Designing a minibinder against an Actinoplanes anti-sigma factor antagonist

A phenylalanine sits in a loop at the site studied here, among acidic residues and beside several helices. The target is an anti-sigma factor antagonist from Actinoplanes, possibly one domain of the full protein, and the binder is a helical protein of 67 residues. Every structure and binding verdict here comes from computation, not measurement.

Target sequence: MDQTALIDVELDRGHLPAALVVRISGELDFGTTPKVLSVIEGEPPAGSSMIVDLSEVGFCDSSALGVLILVQQATETVGGRTFLAGAQRQVSSALRVTSLDQLFVMCADVDAALHEIRTA

Starting binder: SRLREALSRHRRRVARASKGDEERLERYFALAASAFENVPPDLEEEAEELVERWGDRIEERIRRLRR

A model of the two together, with the target as the first chain:
Amino acid sequence: MDQTALIDVELDRGHLPAALVVRISGELDFGTTPKVLSVIEGEPPAGSSMIVDLSEVGFCDSSALGVLILVQQATETVGGRTFLAGAQRQVSSALRVTSLDQLFVMCADVDAALHEIRTA
Amino acid sequence: SRLREALSRHRRRVARASKGDEERLERYFALAASAFENVPPDLEEEAEELVERWGDRIEERIRRLRR
């Protein structure tokens, strides 16, 4: 079942080399996560942090959490940090219940994440 | 535990819906499942409810996509 039309993923490279911004809109679940992984394969570049903009994501499931963990692992491998920007209530609740929020820097929006990167 | 049983049920639902991607699915689920092993006892019921909602939502989306 191909559900990739239910999600949009955009890469914003305008803040490299400090950070790659990944903007996701729609529902992040078992049917849409393949598109996200395809878009971000090989990212981020060495030394860059990742900012995942979740402000337009209203739902995530276990596959979504798995994707976020993979992103964190890839980013840590290249020396960056992973920021989650704009997580809505359902998404932030899932992260808190699982303690996965401790793997990420939770920020209100992309600008807050960029500020955190500049002051580190 | 009830949480582990809910996660196993959810994994099987996702596996059936994602046929052809079994290896990738197993990797994602294993990573997420390890995080659920660290759920504080006080939050286990909330975690179980979350997993059940995930399962229900996936079943509903599958029904809607099978026109």

Each variant is built on the best design so far, called the working design, and compared with it. Changes always refer to binder residues.

1. Can V39W/R57Q out-bind the starting design? V39 lies in a loop and R57 in the third helix, and neither has known partners because the starting binder cannot be placed reliably on the target. No, the variant is predicted to fall short. Its placement is just as uncertain, so contacts cannot explain the loss or assign it to either change.

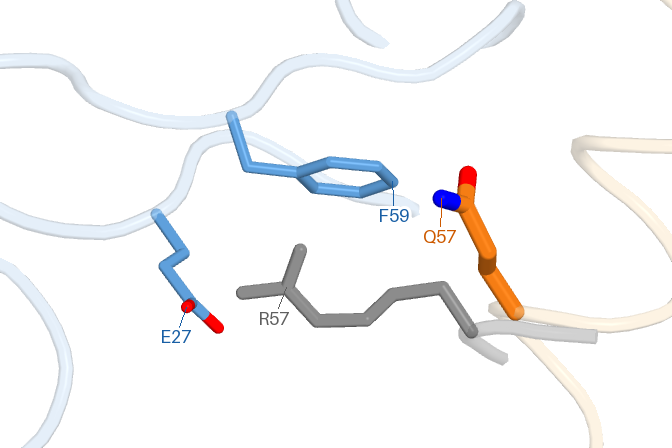
R57Q near target E27 and F59, with the old side chain gray, the new one orange and target residues blue. Throughout, dashed lines are the polar contacts of just the one model drawn; the text follows the consensus of the predictions, so the two can differ.

2. How would L31M change the interaction? L31 is in the second helix, with no dependable contacts to go by. It likely wouldn't change predicted binding. M31 is modelled against target G66 and I69, a reasonable setting for a flexible, nonpolar side chain, but this brings no advantage and the starting design stays.

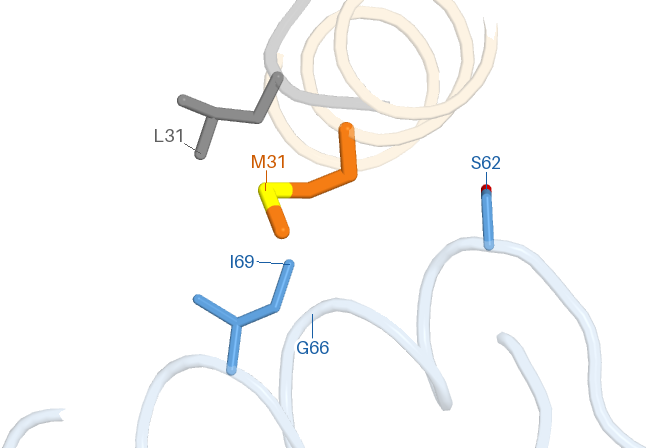
L31M with target S62, G66 and I69, the old binder laid onto the new pose.

3. Say we put W54I/I58Y into the third helix, where the partners of both old residues are still unresolved. Gain, loss or no real change? A predicted loss. The binder again finds no trustworthy position, leaving open whether removing the large tryptophan ring or adding the tyrosine is responsible.

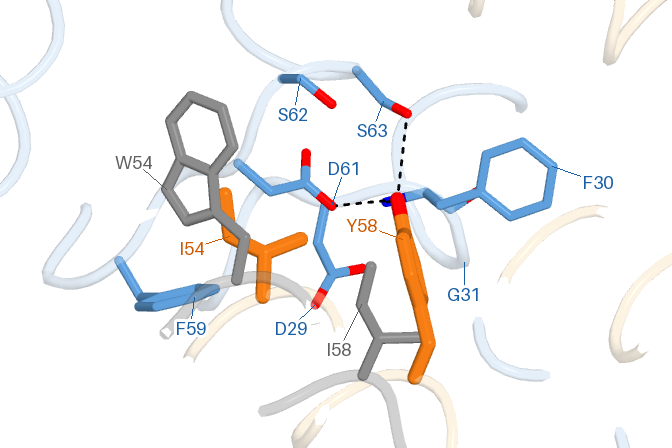
W54I/I58Y near target D29, F30, G31, F59, D61, S62 and S63.

4. Is it fair to say that R53Q, which replaces a third-helix arginine with no established partner, outperforms the working design? Yes, it is predicted to bind better. The binder now has a credible position, with Q53 hydrogen-bonded to target Q90. A shorter, neutral amide can both donate and accept hydrogen bonds, which may suit that glutamine better than arginine does. R53Q is carried forward.

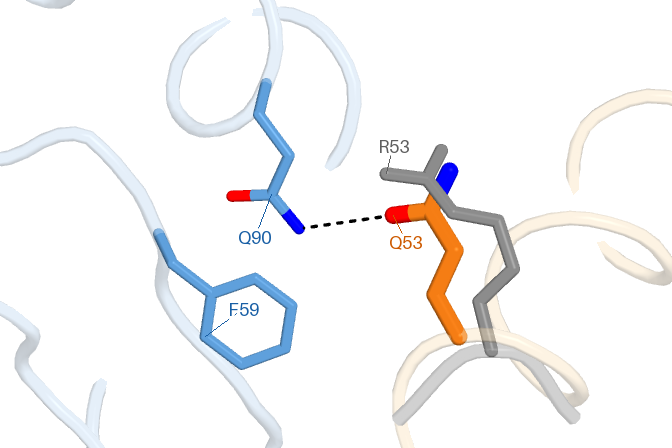
R53Q with target F59 and Q90.

5. Does D21L/A32V/L43E weaken the interaction? D21, in a loop, grazes target F30; A32, in the second helix, grazes target S62; and L43, in the third, just reaches target R96 and V97. Yes, the prediction is weaker binding. E43 forms a salt bridge with R96 and rests against V97, but L21 loses touch with the target and V32 still only brushes S62. The bridge looks favorable, so the other changes may outweigh it, though this variant cannot separate them.

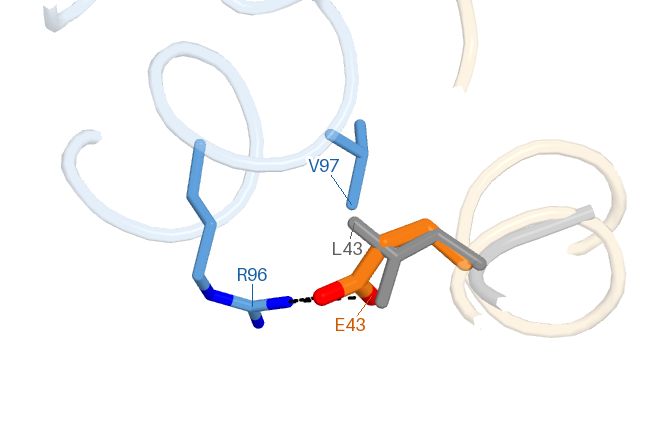
L43E with target R96 and V97.

6. Is the binder worse after A35L, which enlarges a second-helix alanine lying against target T98? No, it is expected to bind about the same. L35 reaches target S62, L65 and L100 as well as T98, and binder W54 picks up target C60. However, binder Y28 loses its contact with target D61 and its backbone hydrogen bond to target S62. These gains and losses may cancel, and the change is set aside.

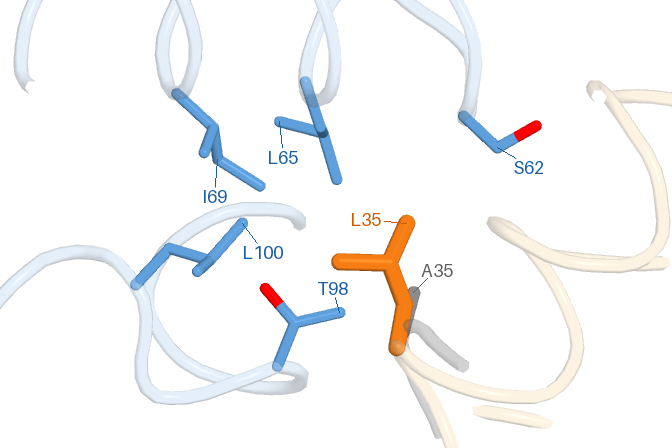
A35L with target S62, L65, I69, T98 and L100.

7. Can A35L/L43E/I58L out-bind the working design? At present A35 touches target T98, L43 skims target R96 and V97, and I58, in the third helix, leans on target F30. Yes, and by a large predicted margin. L35 nestles against target L65, T98 and L100; E43 pairs with R96 while touching V97; and L58 stays on F30. Binder A32 also gains a backbone hydrogen bond to target S62, and binder L50 meets V97, though binder E46 gives up its bridge to R96. Nonpolar packing and charge pairing plausibly cooperate. Since A35L alone tied and the other two are not tested singly, credit goes to the combination, and all three are kept.

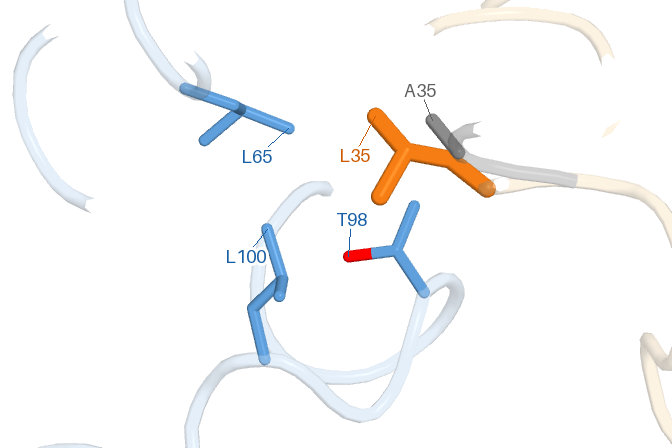
A35L with target L65, T98 and L100.

8. How would A15L, at a first-helix position with no lasting target contact, change the interaction? It would strengthen it, according to the prediction. L15 does not engage the target either. Elsewhere, binder Q53 gains contact with target F59, while binder R57 packs less against target D29. The contacts do not explain the gain well, although leucine might steady the binder's own helices. A15L joins the working design.

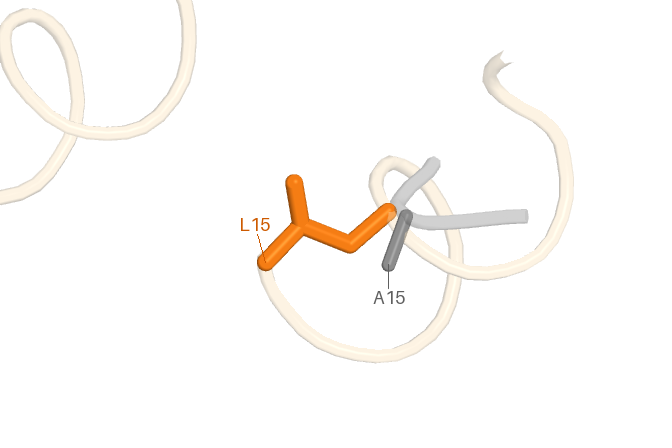
A15L, with no target residue close enough to be drawn.

9. Say we make I62A, trimming a third-helix isoleucine that only brushes target F30. Gain, loss or no real change? A large predicted loss. A62 no longer reaches the target, binder D21 leaves F30, and binder Y28 loses both its packing and its backbone hydrogen bond with target S62. So slight a direct contact seems too little to account for this. I62 more likely supports the binder's core and holds other interface residues in place.

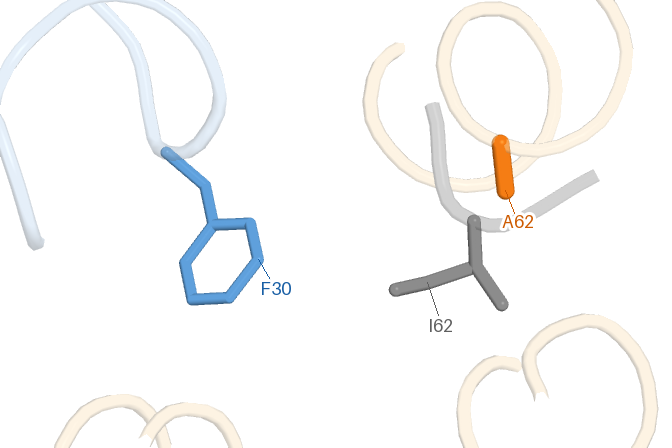
I62A with target F30.

10. Is it fair to say that R61Y/R66N outperforms the working design? Both are in the third helix, where R61 forms salt bridges with target E27 and D29 and R66 has no regular partner. Yes, binding is predicted to improve. Y61 gives up the bridges and lies against target Q3, F30 and G31, while binder Y28 gains a hydrogen bond to target D61. Covering F30 with a ring may be worth more than exposed charge pairs. N66 stays clear of the target, but its share is not isolated. Both changes are carried forward.

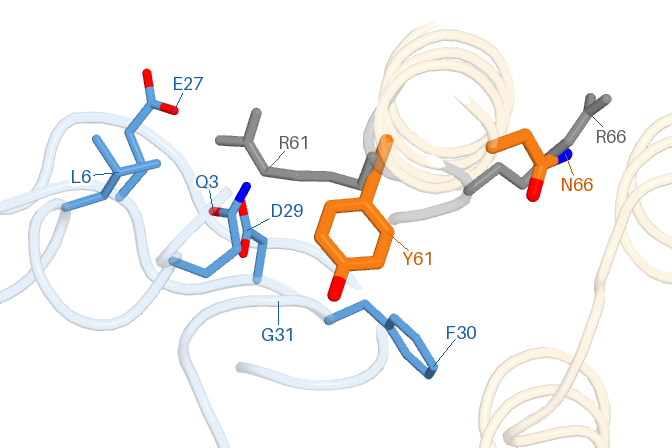
R61Y/R66N with target Q3, L6, E27, D29, F30 and G31.

11. Does R64V weaken the interaction? R64 sits near the end of the third helix without a consistent target contact. No, predicted binding is essentially unaffected. V64 has no such contact either, which probably explains why swapping a long, charged side chain for a small, nonpolar one matters so little. The working design keeps R64.

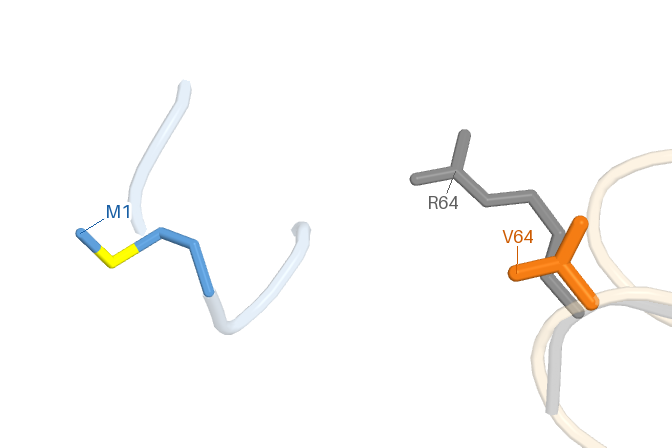
R64V with target M1.

12. Is the binder worse after E43Y/L58K? E43 bridges to target R96 and touches target V97, while L58 rests on target F30. Yes, it is predicted to bind far worse. Y43 lies against R96 and V97 but cannot form the salt bridge. K58 still touches F30 and gains a bridge to target D61, while binder Y28 loses its hydrogen bonds to target D61 and S62. Lysine may compete with Y28 for D61 and suit the nonpolar setting poorly, but either change could drive the loss.

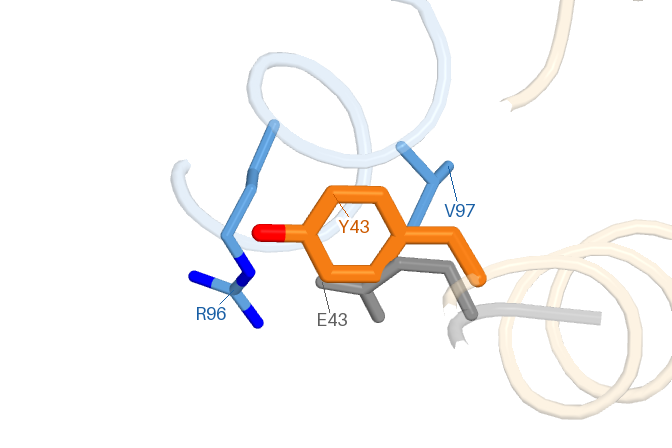
E43Y with target R96 and V97.

13. Can L58F, which replaces the leucine resting on target F30, out-bind the working design? No, it falls far short in the prediction. F58 still meets F30, but binder Y28 loses its hydrogen bond and packing with target D61, and binder R24 leaves target P34. The rigid ring probably crowds its neighbors. Alongside the variant containing L58K, this suggests that position 58 needs the right shape, and that merely touching F30 is not enough.

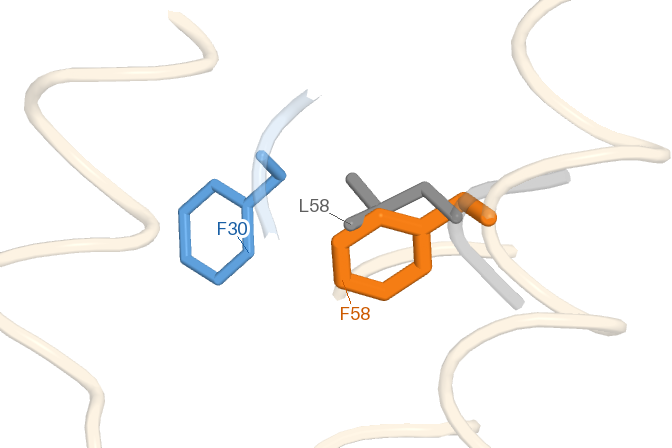
L58F with target F30.

14. How would V39I, at a loop position touching target V97, change the interaction? It likely wouldn't, as predicted binding is about level. I39 keeps the V97 contact, while binder F36 loses its own and binder E46 gains a salt bridge to target R96. Either branched side chain appears to serve at this edge, and V39 stays.

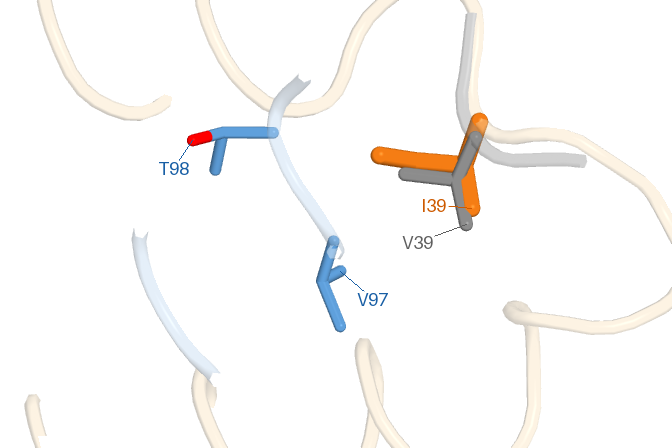
V39I with target V97 and T98.

15. Say we introduce L31D/Q53E/R64K. L31 lightly touches target S62, G66 and I69; Q53 lies on target F59 and hydrogen-bonds to target Q90; and R64 has no settled partner. Gain, loss or no real change? A predicted loss. E53 keeps both contacts and K64 remains unengaged, but D31 falls away from the target, and binder Y28 loses its hydrogen bonds to target D61 and S62. Aspartate is a plausible culprit, being charged and poor at supporting helices, although it is not tested alone.

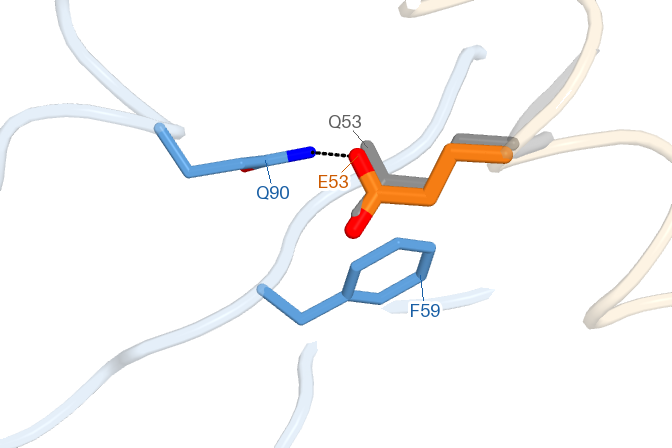
Q53E with target F59 and Q90.

16. Is it fair to say that L31S/E46Y outperforms the working design? L31 skims target S62, G66 and I69, and E46, in the third helix, touches target V97. No, it is predicted to underperform. S31 only grazes S62, and Y46 gains no partner beyond V97. Binder Y28 again loses its hydrogen bonds to target D61 and S62, and binder R24 leaves target P34. Methionine was tolerated at position 31 in the starting design, while both variants with short, polar residues there lose. That suggests a preference for nonpolar bulk, though E46Y could also contribute.

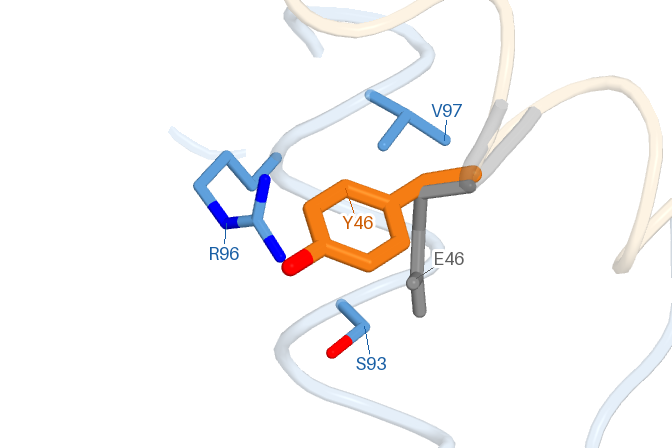
E46Y with target S93, R96 and V97.

The best design overall is variant 10, carrying A15L/A35L/L43E/R53Q/I58L/R61Y/R66N. It is predicted to bind far better than the starting design, with a confidently modelled interface.

Final binder: SRLREALSRHRRRVLRASKGDEERLERYFALAASLFENVPPDEEEEAEELVEQWGDRLEEYIRRLNR

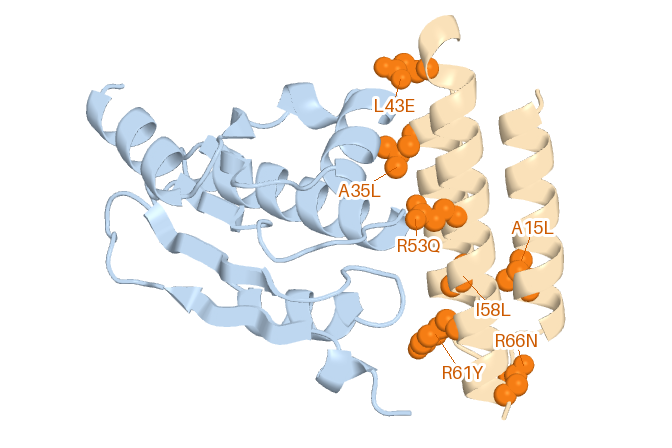
The whole final complex, with the target pale blue, the binder pale orange and side chains that differ from the start as orange spheres.

The predictions favor a binder that surrounds target F30 with nonpolar and aromatic side chains, here L25, Y28, L58 and Y61, while binder R24 hydrogen-bonds to its backbone. Binder Y28 also hydrogen-bonds to target D61 and S62, and binder W54 lays its large ring across target F59, D61, S62 and L65. A second patch, formed by target L65, A94, V97, T98 and L100, takes hydrophobic residues at binder positions 35, 36, 39 and 50.

Around these patches, the predictions favor matched polar partners: binder E43 for target R96, binder Q53 for target Q90, and binder R57 for target E27 and D29. They also favor L15 and I62, which probably act through the binder's fold. They argue most clearly against phenylalanine at binder position 58 and alanine at 62. Less certainly, they discourage lysine at 58, short polar residues at 31, and changes that pull binder Y28 away from target D61 and S62.